The binder covers a mostly helical surface of the CRISPR system Cms protein Csm2 from Epsilonproteobacteria, where a hydrophobic patch lies among charged side chains, many of them lysines. All structures and binding effects here are computed, not measured, and each outcome reflects how a modelled interface is rated.

Target sequence: MIVLNLKEDKELLNETAKEWAEKIKRTKKTQVRNFYDKVLELEEKIKKEDFDDVLPFIKMLNSKVAYAVNRRVASREFQEMIESCIKQIDTKEKFNTFKLFFEAVIGFYKGE

Starting binder sequence: MLKGFTEEEILERFLELLERELEEAERELEEKAEKNGGEETEEEREEEADEVLQEVFDRVFERIWEEYQ

Structure prediction before any mutation:
């Protein structure tokens, strides 16, 4: 279970991220990178706009990952990771924590 | 609030447009593959398709963003 709160899970950016990097290893590297690029784009929108206006677009990542799984370029574990995180994001701070977690996962990730 | 629309309404409209645009892009990729048959490896075709479909995702995201500003 992913908890987007560094005070509740002090290993979020370390052991938790390492475990998820292993779980999502079957997702293509290009797909992981494409998702991260969209996260960076959303971060820029959050800096310029009210968070509540960006939130529906953050949730569109759920649609993106569902389609990637349907195309078999992403694994169900990757969908689980994304969806678990997105449902927790109700503030800018939670989005920032999600971004850091995703970066840590990529740091451990080897991919296929 | 984006122009009084709910989050669910925005997501539903996004999904409707996305499905339509993805279906069109998939048809265009199939037509291109028939015309270019043999010029590309299967891997090259899959990579191109993934790039095109990713571009469709991004275009629909931006179109919906612009509509709901």
């Amino acid at each position: 279970m992913i908890v987007l709160n560094l005070k509740e899970d002090k290993e979020l950016l370390n052991e938790t991220a390492k475990e998820w990097a292993e779980k999502i290893k079957r997702t293509k590297k290009t797909q992981v990178r494409n998702f991260y690029d969209k996260v960076l784009e959303l971060e820029e929108k959050i800096k310029k706009e009210d968070f509540d206006d960006v939130l529906p677009f953050i949730k569109m990542l759920n649609s993106k990952v569902a389609y990637a799984v349907n195309r078999r370029v992403a694994s169900r574990e990757f969908q689980e990771m994304i969806e678990s995180c997105i449902k927790q994001i109700d503030t800018k701070e939670k989005f920032n924590t999600f971004k850091l977690f995703f970066e840590a996962v990529i740091g451990f990730y080897k991919g296929e | 609030m984006l122009k009084g629309f709910t989050e669910e309404e925005i997501l539903e409209r996004f999904l409707e447009l996305l499905e339509r645009e993805l279906e069109e892009a998939e048809r265009e990729l199939e037509e291109k593959a028939e015309k270019n048959g043999g010029e590309e490896t299967e891997e090259e075709r899959e990579e191109e398709a993934d790039e095109v479909l990713q571009e469709v995702f991004d275009r629909v995201f931006e179109r919906i963003w612009e509509e709901y500003q």

The 69-residue minibinder has two helices. The first runs past target Pro56, Lys59, Met60 and Tyr67, while the second reaches from target Arg71 across Lys64 and Lys38 to Phe57. Every edit is to the binder, and each design is compared with the parent sequence, meaning the best one so far.

With Glu7→Arg and Asp58→Asn, the design underperforms in silico. Binder Glu7 forms a salt bridge with target Lys59, whereas arginine lies against target Leu55 and Pro56. Binder Asn58 replaces a salt bridge to target Lys38 with a hydrogen bond. Giving up charge pairing is a plausible cost, although the two edits are not separated.

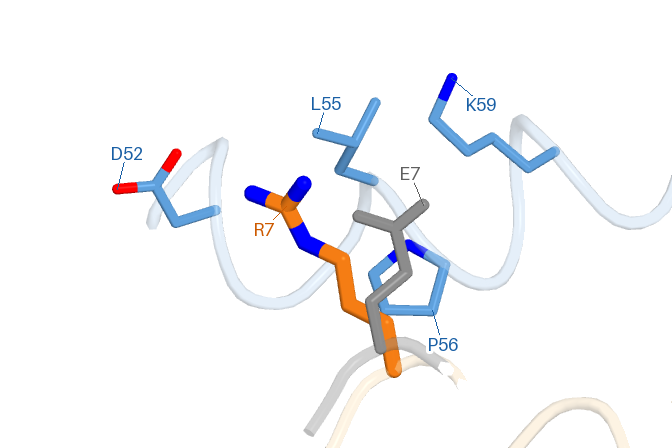
Glu7→Arg near target Leu55, Pro56 and Lys59, with the old side chain gray, the new one orange and target residues blue. These views use one predicted model apiece and draw its polar contacts as dashes; the text counts only contacts that most of the models share.

Ile10→Val with Phe61→Leu gives a poorer predicted binder. In the parent sequence, Ile10 rests on target Pro56, and Phe61 on target Lys38 and Met60. The edited binder cannot be placed reliably, so its contacts are unknown. Both replacements stay hydrophobic but are smaller, and may leave the interface underfilled.

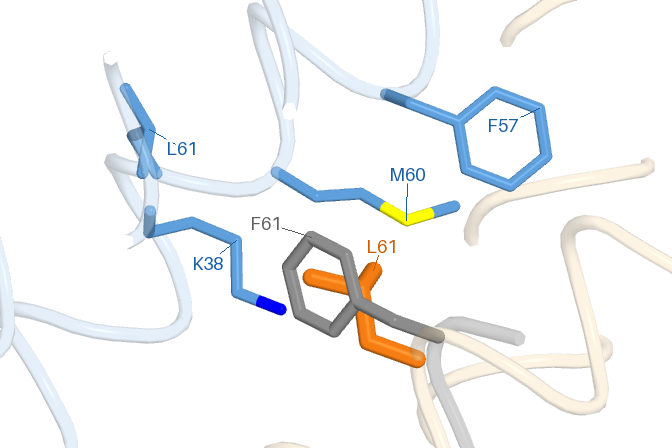
Phe61→Leu among target Lys38, Phe57, Met60 and Leu61.

The design carrying Met1→Arg and Phe57→Lys ranks far worse. Binder Met1, in the opening loop, only grazes target Asp53, while binder Phe57 lies against target Lys64. No dependable arrangement emerges after the edits. A lysine at position 57 would bring like charges together where a ring had been, a likely but unproven cause.

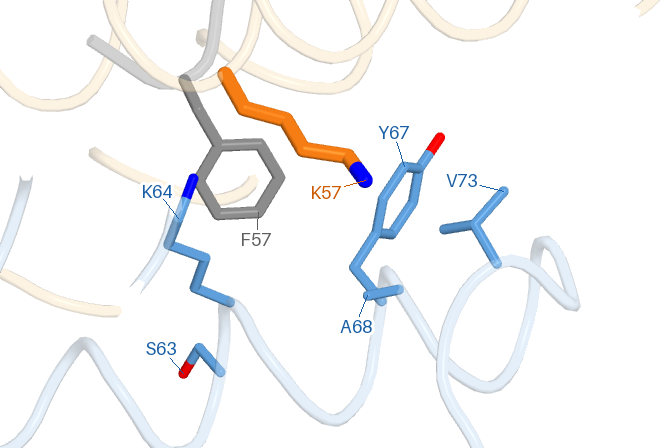
Phe57→Lys beside target Ser63, Lys64 and Tyr67.

After Leu11→Tyr and Phe57→Leu, predicted binding is reduced. Binder position 11 leaves target Lys59 and Met60 for Ser63, and Leu57 only brushes target Lys64 and Tyr67. Contacts appear elsewhere, including a hydrogen bond from binder Gln54 to target Gln31, but they seem not to make up for looser packing at the centre.

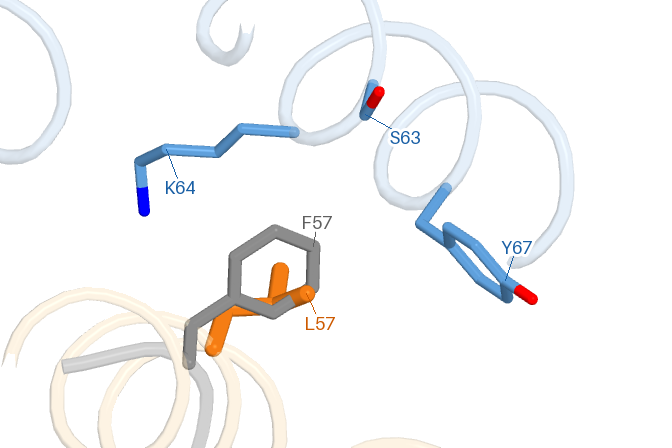
Phe57→Leu with target Ser63, Lys64 and Tyr67.

Asp58→Tyr and Phe61→Tyr make a design that is inferior by the score. Binder Tyr58 leans on target Glu41 in place of the salt bridge to Lys38. Binder Tyr61 keeps the ring contacts with target Lys38 and Met60 and adds a hydrogen bond to the backbone of target Leu61. Either the bulk at 58 or the cost of burying a hydroxyl at 61 could outweigh that bond.

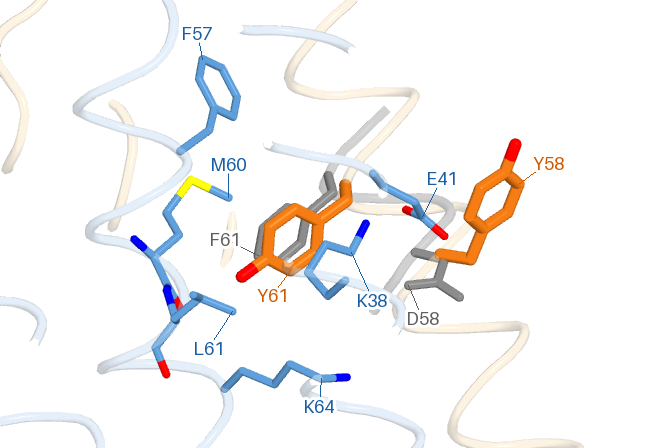
Phe61→Tyr and Asp58→Tyr near target Lys38, Glu41, Met60 and Leu61.

Pairing Phe61→Leu with Glu62→Val yields a much poorer predicted binder. The edits remove the ring that meets target Lys38 and Met60, along with an acid that pairs with target Lys45 but also sits near Glu41. The new complex is too uncertain to read. Both designs containing binder Leu61 lose ground, which suggests the ring matters, though each has a second edit.

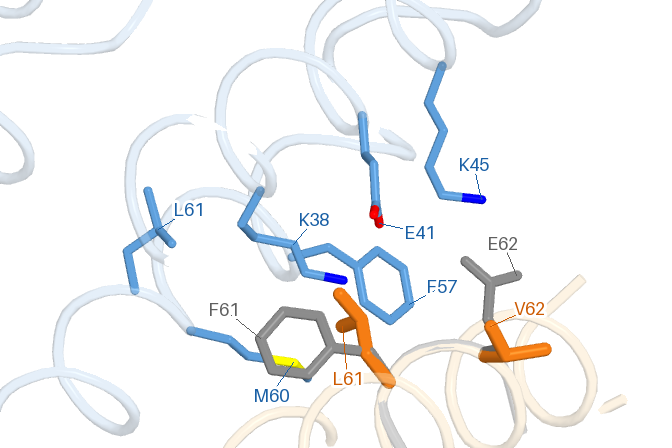
Phe61→Leu and Glu62→Val near target Lys38, Glu41, Lys45 and Met60.

With Glu24→Lys and Leu53→Ala, the design outperforms the parent sequence in silico. Binder position 24 has no lasting contact with the target in either form. Ala53 gives up the leucine's contact with target Arg71, and nearby binder Asp50 gains a hydrogen bond to target Gln31. A smaller side chain may let the helix settle differently, but the contacts offer no clear explanation. Both edits are carried forward.

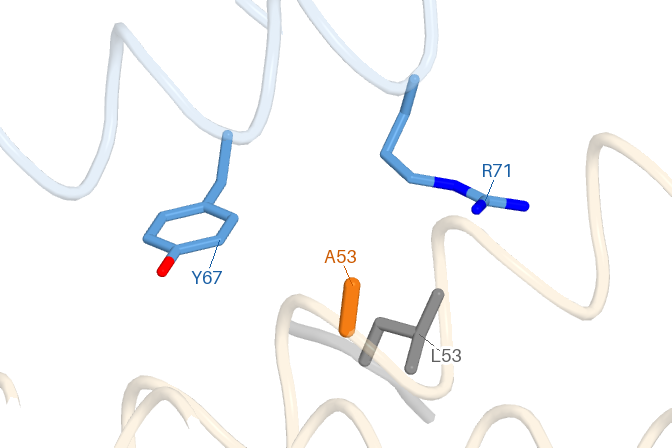
Leu53→Ala beside target Tyr67 and Arg71.

Ile10→Arg with Asp50→Arg sharply reduces predicted binding. In the parent sequence, Ile10 touches target Pro56 and Phe57, while Asp50 bonds to target Gln31 and lies against Val73. The edited binder has no trustworthy placement. Putting charge on a hydrophobic contact and reversing an acid near a basic surface could each be responsible.

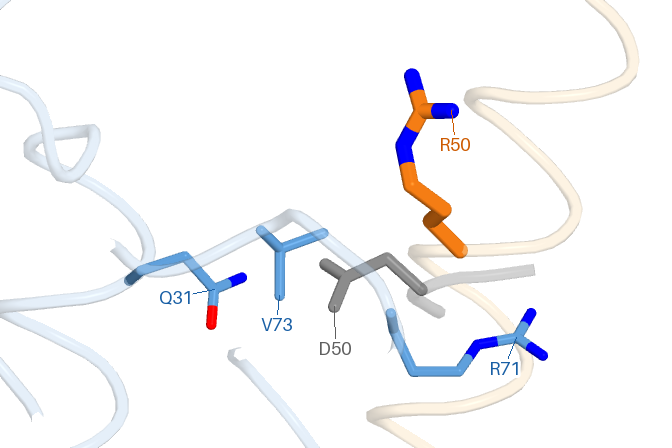
Asp50→Arg near target Gln31, Arg71 and Val73.

The combination of Asp50→Thr and Phe57→Tyr is far inferior by the score. Binder Thr50 still meets target Val73 but drops the bond to Gln31. Binder Phe57 sits among target Lys38, Met60 and Lys64 in the parent sequence. Tyrosine instead lies against target Lys64 and Tyr67, hydrogen bonding to Ser63 and the Lys64 backbone. The hydroxyl may draw the ring away from a better seat, though Thr50 could share the blame.

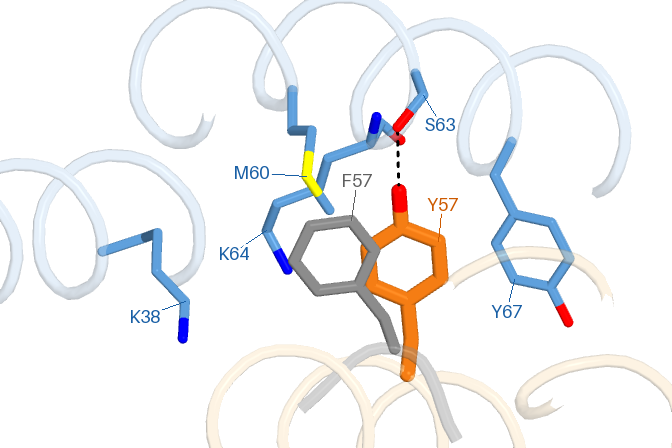
Phe57→Tyr among target Lys38, Met60, Ser63, Lys64 and Tyr67.

Leu15→Arg and Leu22→Tyr give a better predicted binder. Binder position 15 only skims target Ser63, before and after. Tyr22 keeps the leucine's contact with target Tyr67, which also gains a hydrogen bond from binder Glu26 and a contact with Ala53 while losing one with Leu18. Binder Asp50 trades target Gln31 for a salt bridge with Lys28. An aromatic neighbour may suit target Tyr67, although neither edit is tested alone. Both join the parent sequence.

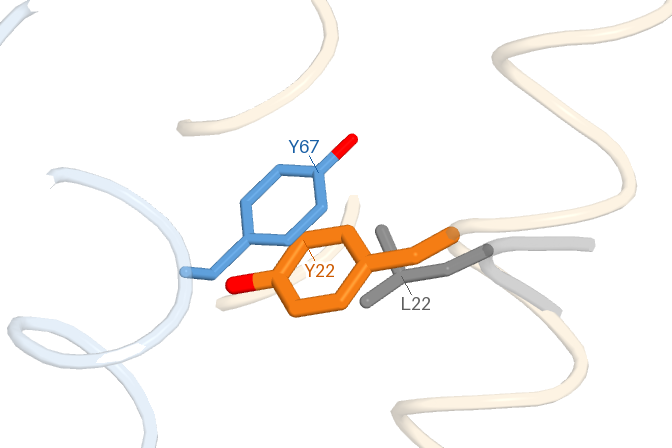
Leu22→Tyr next to target Tyr67.

With Asp58→Asn and Glu62→Asp, predicted binding is improved. Binder Asn58 holds target Lys38 by a hydrogen bond in place of a salt bridge, and binder Gln54 gains a bond to target Lys64. Binder Asp62 remains near target Glu41, though its shorter reach might ease the repulsion. Asn58 also appears in the poorer design with Arg7, so its companion edit or background probably matters. Both new edits are kept.

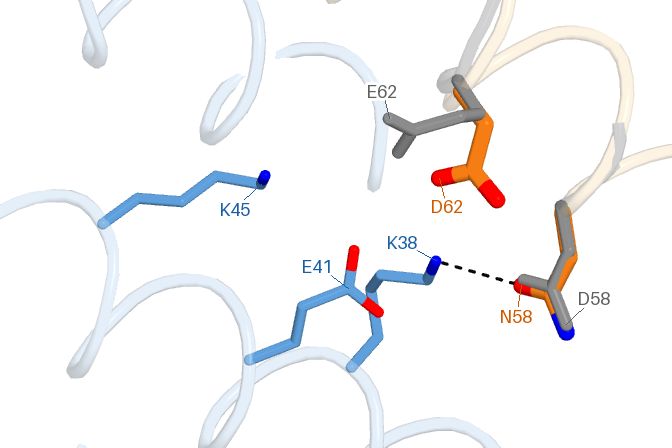
Glu62→Asp and Asp58→Asn with target Lys38, Glu41 and Lys45.

A design with Leu2→Met and Leu18→Arg underperforms badly in silico. Binder Met2 loses the leucine's contact with target Asp53, while Arg18 turns a glancing contact with target Ser63 into a hydrogen bond. Binder Asp50 also loses its salt bridge to target Lys28. Those losses, or added positive charge near the target's lysines, may outweigh the new bond.

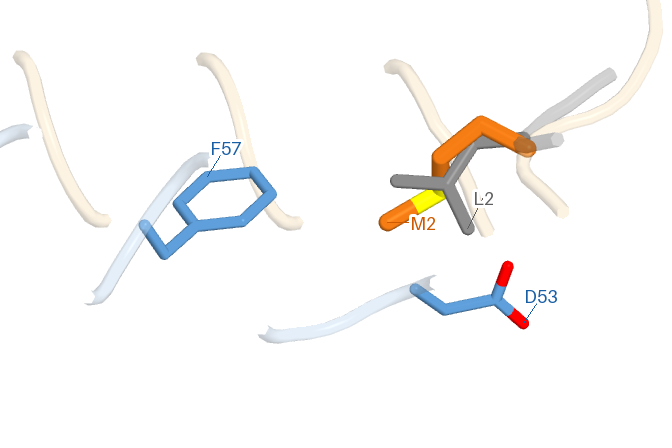
Leu2→Met near target Asp53 and Phe57.

Ile10→Glu together with Gln54→Asp ranks much worse. Binder Glu10 no longer rests on target Pro56. Binder Asp54 stays against target Asn34 and converts the hydrogen bond with Lys64 into a salt bridge. The lost hydrophobic contact is a plausible cause, but stripping water from a charged group at 54 could also cost more than the pairing returns.

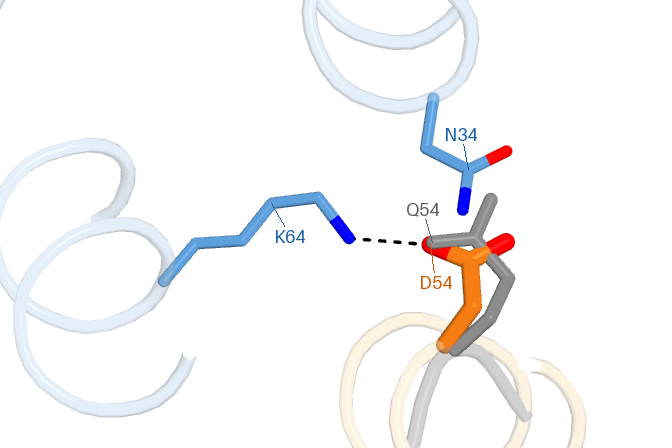
Gln54→Asp beside target Asn34 and Lys64.

After Glu7→Trp and Asp62→Gln, predicted binding is greatly reduced. Binder Trp7 still touches target Pro56 and Lys59 but cannot form the salt bridge. Binder Gln62 removes the like charge near target Glu41 and makes little contact with it. Both replacements of Glu7 occur in poorer designs, consistent with a useful charge pair to target Lys59.

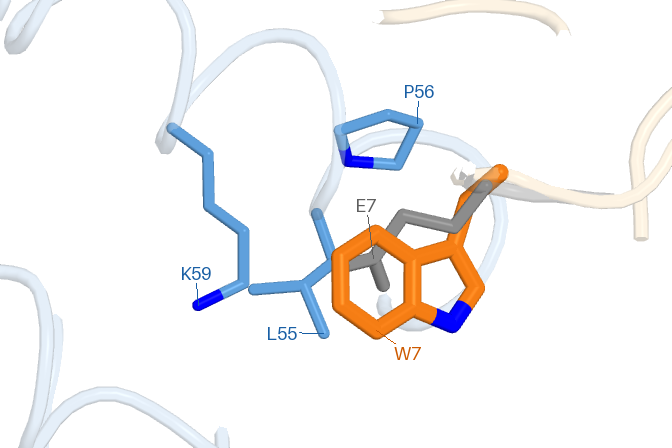
Glu7→Trp with target Leu55, Pro56 and Lys59.

Tyr22→Trp and Phe57→Trp produce a far poorer predicted binder. Binder Trp22 stays on target Tyr67. Binder Trp57 retains target Lys38, Met60 and Lys64, reaches Tyr67 and hydrogen bonds to Ser63. However, binder Glu26 loses its bond to target Tyr67, and binder Asp50 its bridge to target Lys28. The larger rings may disturb the surrounding fit even as they touch more of the target.

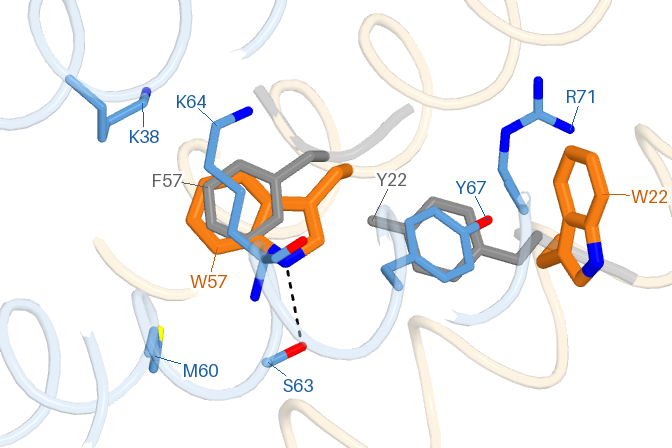
Phe57→Trp and Tyr22→Trp among target Lys38, Met60, Ser63, Lys64 and Tyr67.

The design with Phe5→Ala and Gln54→Asn is superior by the score. Binder position 5, in the loop, has no persistent target contact either way, and Asn54 preserves the contact with target Asn34 and the bond to Lys64. The visible gain lies elsewhere: binder Tyr68 now nestles against target Asp53 and Phe57 and hydrogen bonds to Asp53. The benefit may therefore be indirect. Both edits are carried forward.

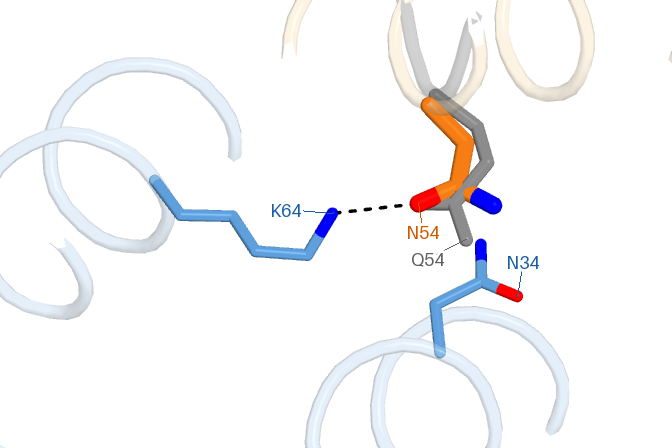
Gln54→Asn beside target Asn34 and Lys64.

Glu12→Arg with Tyr68→Val leaves predicted binding essentially unchanged. Neither residue at binder position 12 engages the target steadily. Binder Val68 keeps the contact with target Phe57 but loses those with Asp53, suggesting that the tyrosine's hydrogen bond is dispensable. The parent sequence stays as it is.

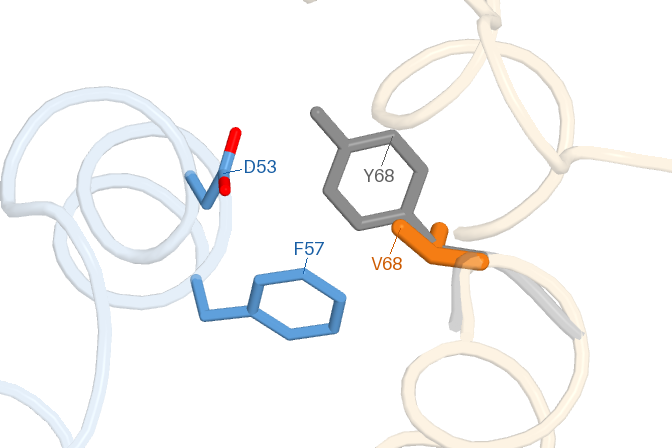
Tyr68→Val near target Asp53 and Phe57.

The best design overall, which ranks far better than the start, is: MLKGATEEEILERFRELLEREYEKAERELEEKAEKNGGEETEEEREEEADEVANEVFNRVFDRIWEEYQ

It carries Phe5→Ala, Leu15→Arg, Leu22→Tyr, Glu24→Lys, Leu53→Ala, Gln54→Asn, Asp58→Asn and Glu62→Asp, and its interface is predicted with confidence.

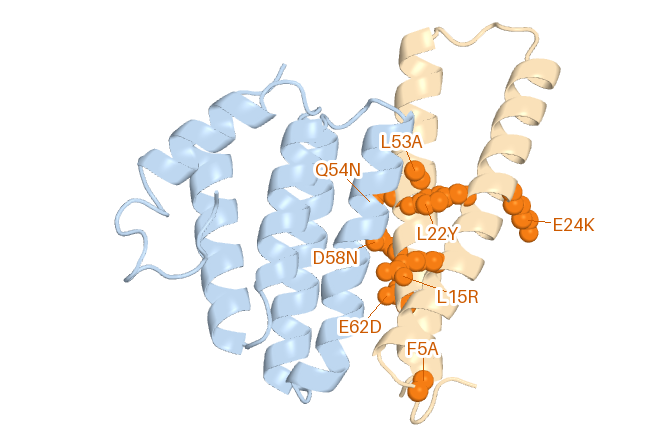
The whole final complex, with the target pale blue, the binder pale orange and side chains that differ from the start as orange spheres.

Against this target, the predictions favor a hydrophobic centre of closely matched size. Binder Ile10, Leu11 and Phe14 cover the area around target Pro56 and Met60. Binder Phe57 and Phe61 lie across target Lys38 and Met60, and binder Ile64 and Trp65, neither of them varied, cover target Phe57. Phenylalanine fares best of the residues tried at binder positions 57 and 61, while position 68 appears to accept tyrosine or valine.

Around that centre, the favored binder has acids at 7 for target Lys59 and at 50 for target Lys28 and Arg71. It surrounds target Tyr67 with an aromatic Tyr22, a hydrogen-bonding Glu26 and a small Ala53. Neutral asparagines at binder positions 54 and 58 suffice for target Lys64 and Lys38, alongside a short acid at binder position 62.

The predictions argue against shrinking, enlarging or adding polarity to binder Phe57, replacing Phe61 with leucine or tyrosine, shortening or charging Ile10, and removing the acids at 7 and 50. An added hydrogen bond or salt bridge does not by itself signal better predicted binding. Because every design combines two edits, these preferences for single positions remain inferences.